Q: This site mixes oily and aromatic side chains with charged ones, so a binder has to cover nonpolar surface while leaving the charges either paired or in water. How does a nanobody manage that? The target is a helix-turn-helix transcriptional regulator from Eubacteriales, possibly just one domain of it.

Target sequence: MFPHIRSLREDRDLTQQQLADYLHISQATYSRYENGEMNIPNLTLKRLALFYNVSIDYLLEEEEDKT

Starting nanobody (VHH): QVQLQESGGGLVAAGGSLRLSCAASGNTDRIIIMGWYRQAPGKERELVASIWIFGNTNYADSVKGRFTISRDNAKNTVYLAMASLKPEDTAVYYCAASRGALTRRELYRASAYDYWGQGTQVTVSS

The two are predicted to dock like this:
């Protein structure tokens, strides 16, 4: 999954609802993106990268030590 | 490119009020945070207040309860209402903006902000 997406939000004291509002999606959809339960559309990744001022590669770095 | 233009500075008696404005122009659609810094003679530039596009705010302890930051997203303008002014509030006030979402620590670091205005002088006479 993509742990940086959660940590970027939490390190800035932002709620999932705030991110959902920014992206014009439901909070439930944002939660599924953040938890890795749905594929994140390319445009959403671009918006997140710009919002946090990070690369798309950083957003997509996965947790290691998995199966 | 973003340009920031401050206005509303001036001379005011202690206990008085001023309202500063900062208008952002240019490529402003990616600005996430705007805020006010100030620099008194011989001192480092310090955060006064910041406001996110979401409306959440942060204030320096020295101005809490006296200053209010607000934002008009339609006009890309940020305001600082300053009340109960003291001589120690005398400084050049700078508008600052960030295109990125800043961490808790970065909010208080002038180097984290991408754009700066030229500053407006506020002088509070005793």
């Amino acid at each position: 999954m993509f742990p940086h997406i959660r940590s970027l939000r939490e390190d800035r004291d932002l709620t999932q609802q705030q991110l959902a509002d920014y992206l014009h999606i439901s909070q439930a959809t944002y939660s599924r993106y953040e938890n890795g339960e749905m594929n994140i559309p390319n445009l959403t990744l671009k918006r997140l990268a710009l919002f946090y001022n990070v690369s798309i590669d950083y957003l997509l770095e996965e947790e290691e030590d998995k199966t | 490119q973003v340009q920031l233009q401050e206005s509303g500075g001036g001379l005011v008696a202690a206990g008085g009020s001023l309202r500063l404005s900062c208008a952002a122009s240019g490529n402003t659609d990616r600005i996430i945070i705007m805020g006010w810094y100030r620099q008194a003679p011989g001192k480092e530039r310090e955060l006064v207040a910041s406001i996110w596009i979401f409306g959440n705010t942060n204030y320096a302890d020295s101005v809490k309860g006296r200053f209010t930051i607000s934002r008009d997203n339609a006009k890309n303008t940020v305001y600082l209402a300053m009340a109960s002014l003291k001589p120690e509030d005398t400084a050049v006030y700078y508008c600052a903006a960030s295109r990125g979402a800043l961490t808790r620590r970065e909010l208080y670091r002038a180097s984290a902000y991408d754009y700066w205005g030229q500053g407006t002088q506020v002088t509070v006479s005793s």

A: All structures and binding outcomes here are computational predictions, not measurements. Numbering runs sequentially along each chain, without an antibody scheme.

At the start, the binder's CDR1 meets target Leu50 and Phe51, while CDR2 covers target Arg12, Leu14, Gln18, Tyr22 and Phe51. CDR3 reaches the target's charged stretch from Glu10 to Asp13, along with its Phe51 and Tyr52. Each variant is compared with the parent, meaning the best design so far.

Q: Binder Leu102, in CDR3, only grazes target Arg12. What does L102Q do?

A: It ranks worse. The glutamine grazes the same residue, but binder Arg104 loses its hydrogen bond to the backbone of target Glu10 and its contact with target Asp11. Leucine may help position this part of the loop.

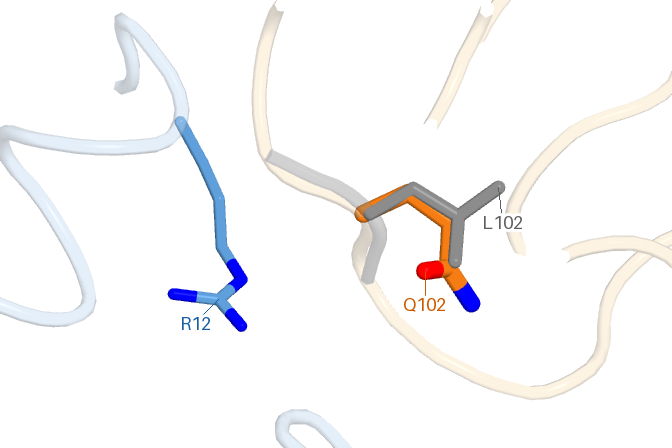
L102Q beside target Arg12, with the old side chain gray, the new one orange and the target's residues blue. Only one of the repeated predictions is pictured each time, with dashes for its possible hydrogen bonds; only those that persist from model to model count as bonds in the text.

Q: And L102Y, putting a ring in place of that lightly touching leucine?

A: This variant also ranks worse. The tyrosine hydrogen-bonds to target Asn53, and binder Glu106 gains a salt bridge with target Arg12. However, binder Arg104 loses its bond to target Glu10 and its packing against Asp11 and Asp13. Both replacements disturb that arginine, which may outweigh any gains.

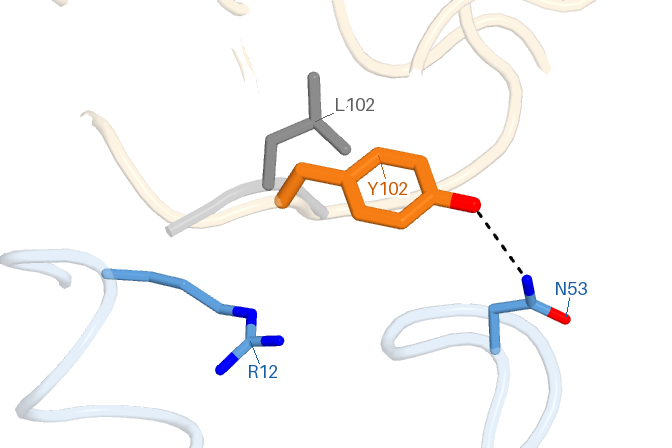
L102Y with target Arg12 and Asn53.

Q: Binder Gly100 in CDR3 brushes target Phe51 and Asn53. How does G100N fare?

A: It ranks better and becomes the parent. The asparagine rests against target Asn53 and hydrogen-bonds to the backbone of target Leu50. A small side chain probably helps by filling space that glycine leaves open, and it may steady the loop.

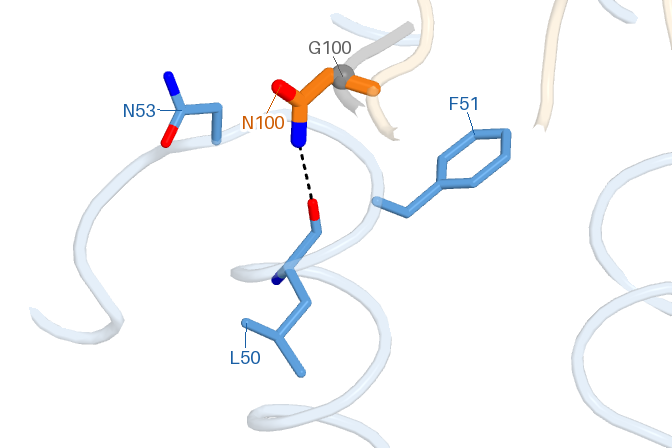
G100N with target Leu50, Phe51 and Asn53.

Q: Further along CDR3, Thr103 lies against target Arg12. What about T103Y?

A: The variant ranks far worse. Tyrosine touches both Asp11 and Arg12 of the target, so the contacts alone don't explain the drop. The ring may be too bulky to sit comfortably against this charged stretch of helix.

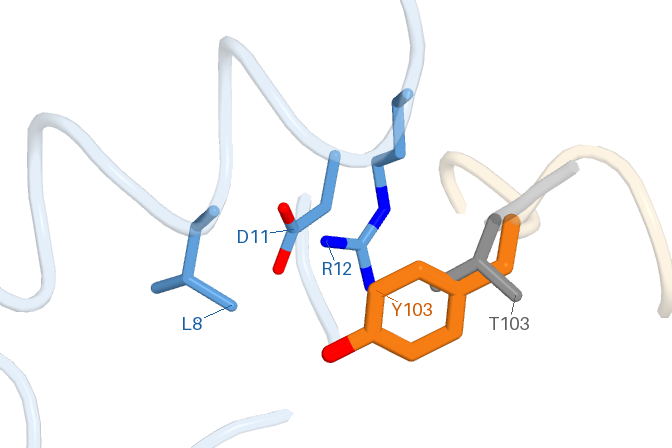
T103Y with target Leu8, Asp11 and Arg12.

Q: Binder Ala101, also in CDR3, nestles against target Phe51 and Tyr52, and its backbone hydrogen-bonds to target Arg12 and to the backbone of Phe51. What happens with A101E?

A: That ranks far worse, and the nanobody can no longer be placed reliably on the target. A plausible reading is that the backbone bonds need a close approach, leaving little room for a longer, charged side chain beside the aromatic rings.

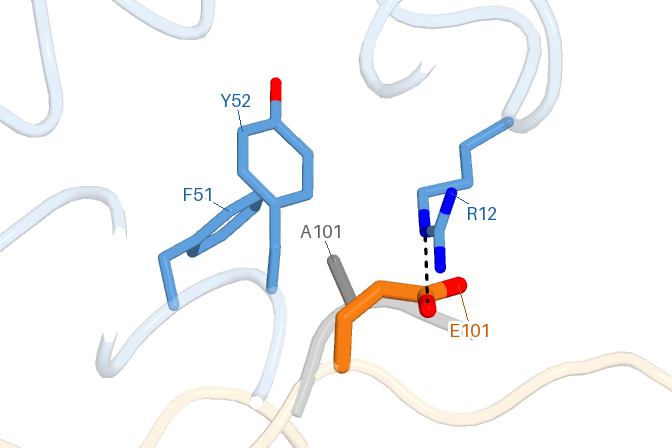
A101E with target Arg12, Phe51 and Tyr52.

Q: Suppose F54Y and E106L come together. Binder Phe54 in CDR2 sits among target Leu14, Gln18, Tyr22 and Phe51, while Glu106 in CDR3 skims target Arg12.

A: Together they rank far worse, with no trustworthy arrangement of the complex. Burying a hydroxyl in a largely nonpolar patch could be costly, as could removing an acid near an arginine. This variant cannot separate the two.

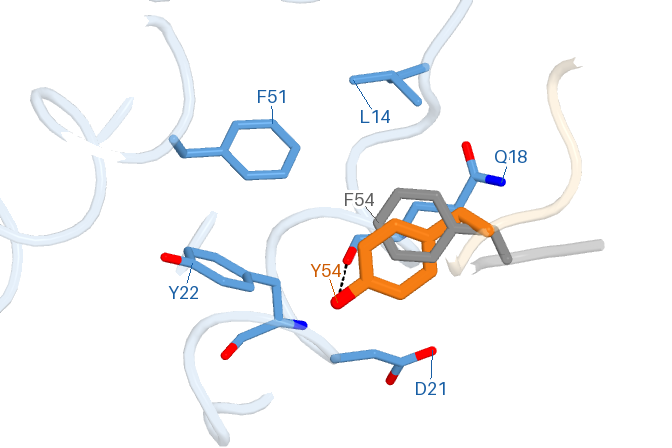
F54Y with target Leu14, Gln18, Asp21, Tyr22 and Phe51.

Q: What of R99L with A112R, both in CDR3? Binder Arg99 has a glancing contact with target Leu50, and Ala112 has no lasting contact.

A: The pair ranks better, and both replacements join G100N in the parent. Binder Leu99 still only skims target Leu50, and binder Arg112 just reaches target Asn53. Such light contacts don't account for the gain. Loop shape or charge placement may matter, but neither replacement can be credited alone.

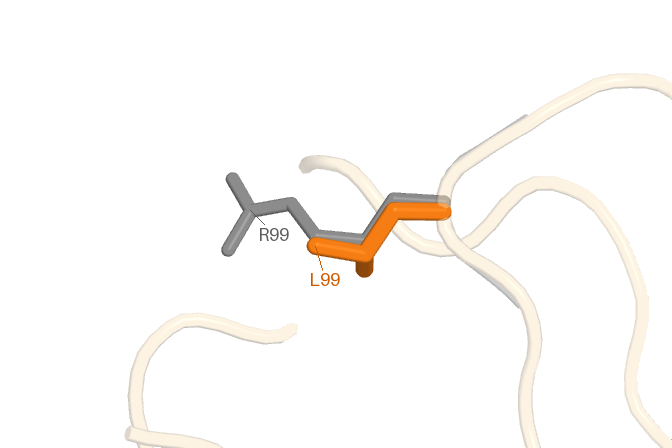
R99L, with no target residue near enough to be drawn.

Q: Binder Asn100 hydrogen-bonds to the backbone of target Leu50 and leans on target Asn53. What does N100T change?

A: The ranking stays about level, and the parent keeps asparagine. Threonine holds the contact with target Asn53 without making the hydrogen bond. That suggests the bond is dispensable, and that having a small side chain here matters more.

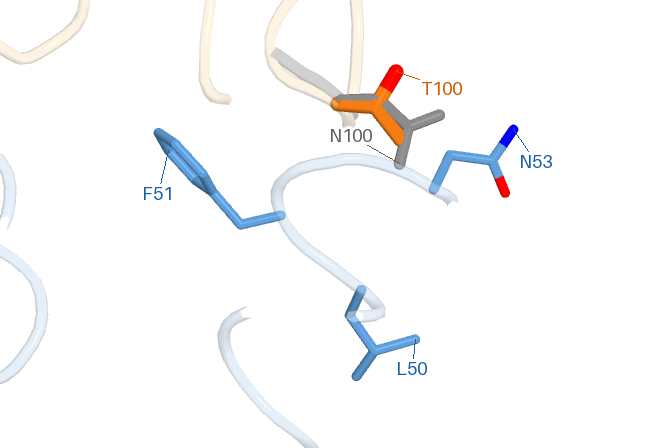
N100T with target Leu50, Phe51 and Asn53.

Q: Binder Leu99 lightly touches target Leu50. How does L99P compare?

A: It ranks worse. Proline makes no consistent contact with the target, though there is little to lose. Its ring restricts the backbone and removes an amide hydrogen, which may distort the base of CDR3.

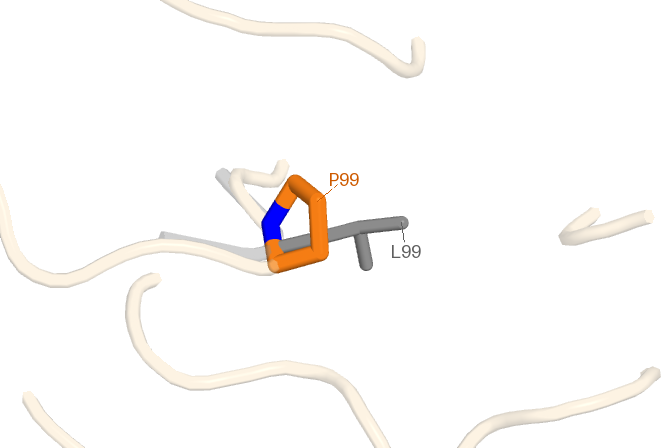
L99P, with no target residue close enough to appear.

Q: Back at binder Ala101, with its backbone bonds to target Arg12 and Phe51 and its place beside the target's aromatic rings, what does A101W give?

A: A variant that ranks far worse and has no dependable docking position. Since a charged side chain and an aromatic one fare alike here, size is the likely common problem. Either could push the loop beyond hydrogen-bonding distance.

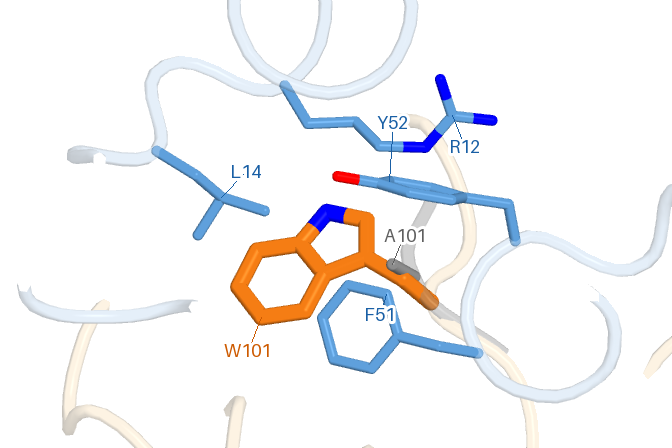
A101W with target Arg12, Leu14, Phe51 and Tyr52.

Q: Now take F54Y with E106W. These again replace the binder ring lying among target Leu14, Gln18, Tyr22 and Phe51, and the glutamate at the edge of target Arg12.

A: This pair ranks far worse too, and its placement is uncertain. F54Y is common to both pairs, which casts suspicion on the hydroxyl. Yet both also remove binder Glu106, so the cause remains open.

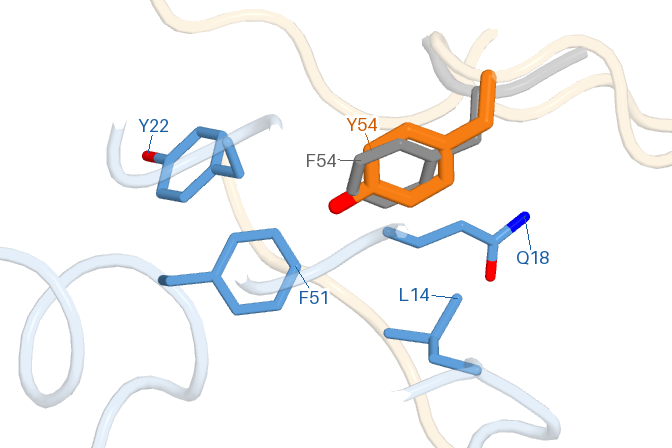
F54Y, laid onto the parent's pose, with target Leu14, Gln18, Tyr22 and Phe51.

Q: How does T103Y do in the present parent, which carries Leu99 and Arg112? Binder Thr103 still rests on target Arg12.

A: Once more it ranks far worse, with tyrosine against target Asp11 and Arg12. This time binder Trp52 also loses its contact with target Arg12, and binder Arg104 loses a backbone-to-backbone hydrogen bond with target Asp11. The earlier T103Y variant drops without those losses, so a poor fit of the ring itself seems the likelier cause.

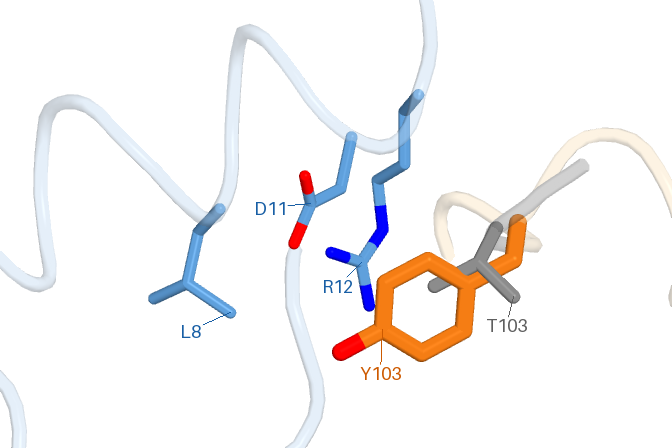
T103Y in the later parent, with target Leu8, Asp11 and Arg12.

Q: What about F54G plus L99Y? Binder Phe54 contacts target Leu14, Gln18, Tyr22 and Phe51, whereas binder Leu99 just brushes target Leu50.

A: The result ranks far worse, and no reliable complex emerges. Deleting the ring would leave a nonpolar patch uncovered, which is the easier explanation, although the new tyrosine may contribute.

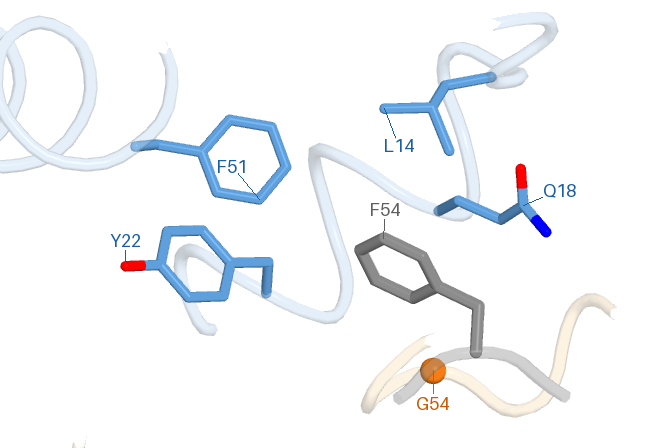
F54G with target Leu14, Gln18, Tyr22 and Phe51.

Q: Binder Trp52 in CDR2 lies against target Arg12 and Leu14. Where does W52D land?

A: It ranks better and is carried into the parent. The aspartate only grazes target Leu14, while binder Glu106 gains a salt bridge with target Arg12. Binder Ala101 gives up its contact with target Tyr52, and binder Arg104 its backbone bond with target Asp11. Swapping a bulky ring for a small acid may give the target's arginine room to pair with the glutamate, in more favorable negative surroundings.

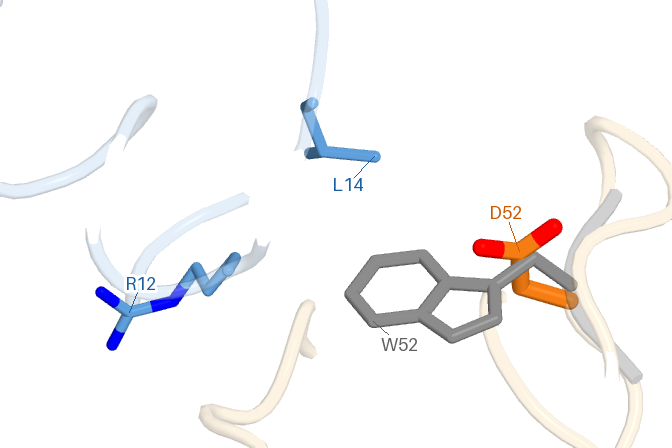
W52D with target Arg12 and Leu14.

Q: Consider R30G with R109L. Binder Arg30 in CDR1 now has only a faint contact with target Leu50, and Arg109 in CDR3 has no persistent one.

A: The variant ranks about the same, so the parent stands. Neither new residue keeps in touch with the target, which suggests that both positions are peripheral.

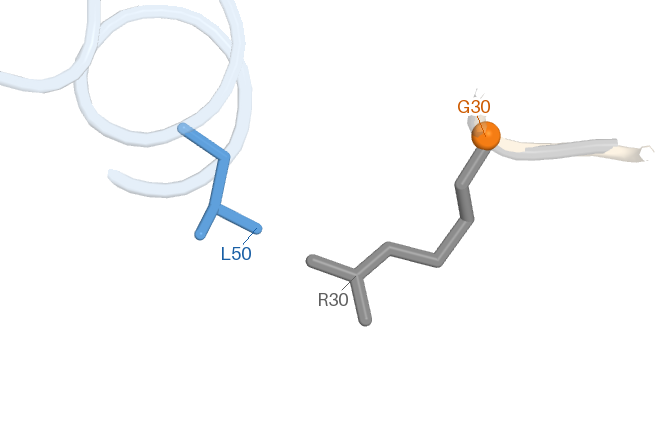
R30G with target Leu50.

Q: And R109L alone, replacing just the arginine that has no regular partner on the target?

A: Again the ranking is essentially unchanged, and the replacement is not kept. Leucine doesn't engage the target either. Read alongside the paired variant, this implies that R30G also has little effect.

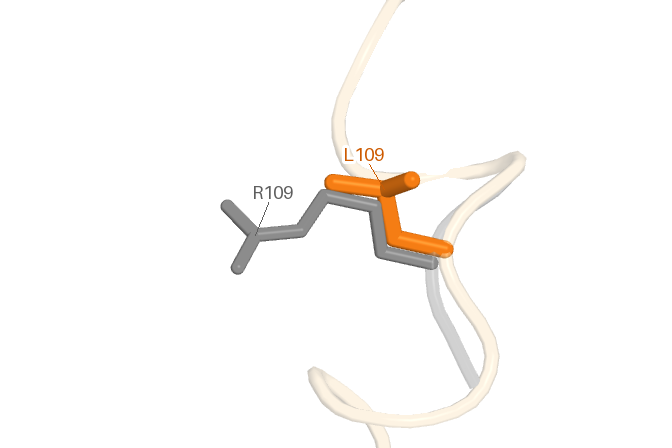
R109L, with no target residue near enough to be shown.

Q: Its CDR3 neighbor Ala110 likewise lacks a stable target contact. What does A110P do?

A: It ranks roughly level with the parent, which keeps alanine. Proline also stays off the target. This part of the loop seems to accept a backbone restriction more readily than binder position 99 does.

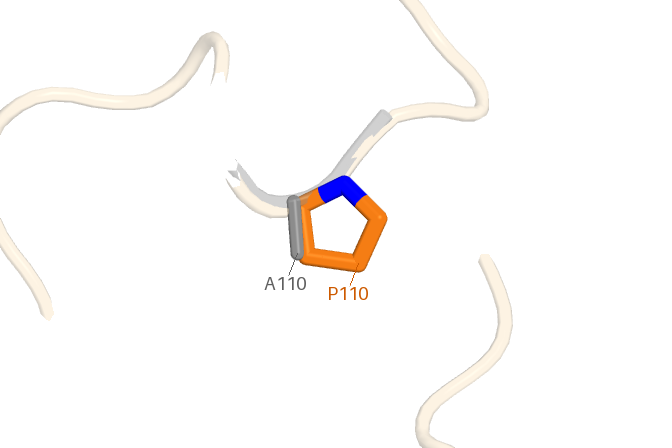
A110P, with no target residue within drawing range.

Q: What happens with F54V by itself, at the binder ring that meets target Leu14, Gln18, Tyr22 and Phe51?

A: It ranks far worse. Valine retains only the contact with target Gln18. Binder Asn56 gains hydrogen bonds to that glutamine and to the backbone of target Asp13, but they evidently don't compensate. This replacement isolates position 54, and suggests that being nonpolar is not enough without the reach and flat face of the ring.

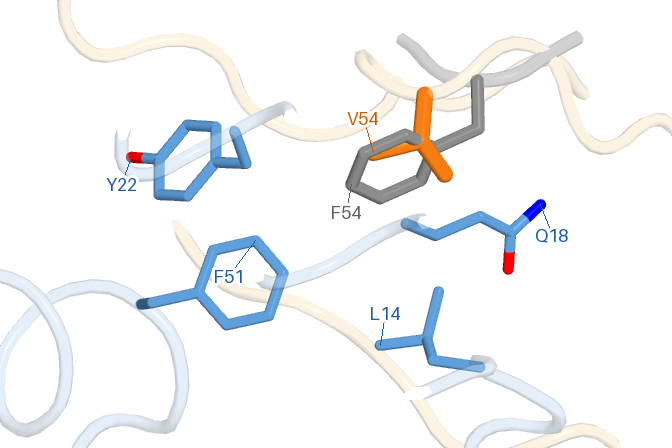
F54V with target Leu14, Gln18, Tyr22 and Phe51.

Q: Which design comes out best overall?

A: The one carrying W52D, R99L, G100N and A112R. It ranks far better than the starting nanobody, and its interface is predicted with confidence.

Final sequence: QVQLQESGGGLVAAGGSLRLSCAASGNTDRIIIMGWYRQAPGKERELVASIDIFGNTNYADSVKGRFTISRDNAKNTVYLAMASLKPEDTAVYYCAASLNALTRRELYRASRYDYWGQGTQVTVSS

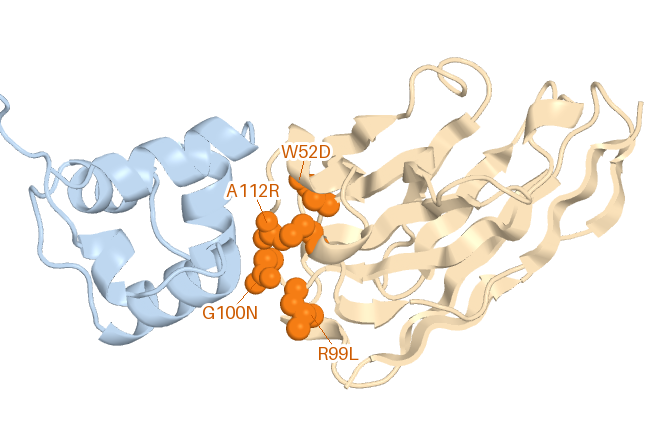
The whole final complex, with the target pale blue, the binder pale orange and the side chains that differ from the start as orange spheres.

Q: So what does this target want from a binder?

A: The predictions favor phenylalanine at binder position 54, covering target Leu14, Gln18, Tyr22 and Phe51, with binder Ile32 and Ile53 adding nonpolar contact around that tyrosine. In CDR3 they favor alanine at 101, apparently small enough to let the backbone hydrogen-bond to target Arg12 and Phe51. Beside it, they prefer a small side chain such as asparagine or threonine at 100 against target Asn53, leucine at 102, and compact threonine at 103.

At the charged edge, the favored design pairs binder Arg104 with target Asp13 and binder Glu106 with target Arg12, and has aspartate in place of tryptophan at 52. Binder Leu99 and Arg112 are favored as a pair, while positions 30, 109 and 110 tolerate the replacements tried.

The predictions argue against shrinking binder Phe54, putting large side chains at 101 or 103, using glutamine or tyrosine at 102, and placing proline at 99. Tyrosine at 54 is suspect as well, though it appears only alongside the loss of binder Glu106.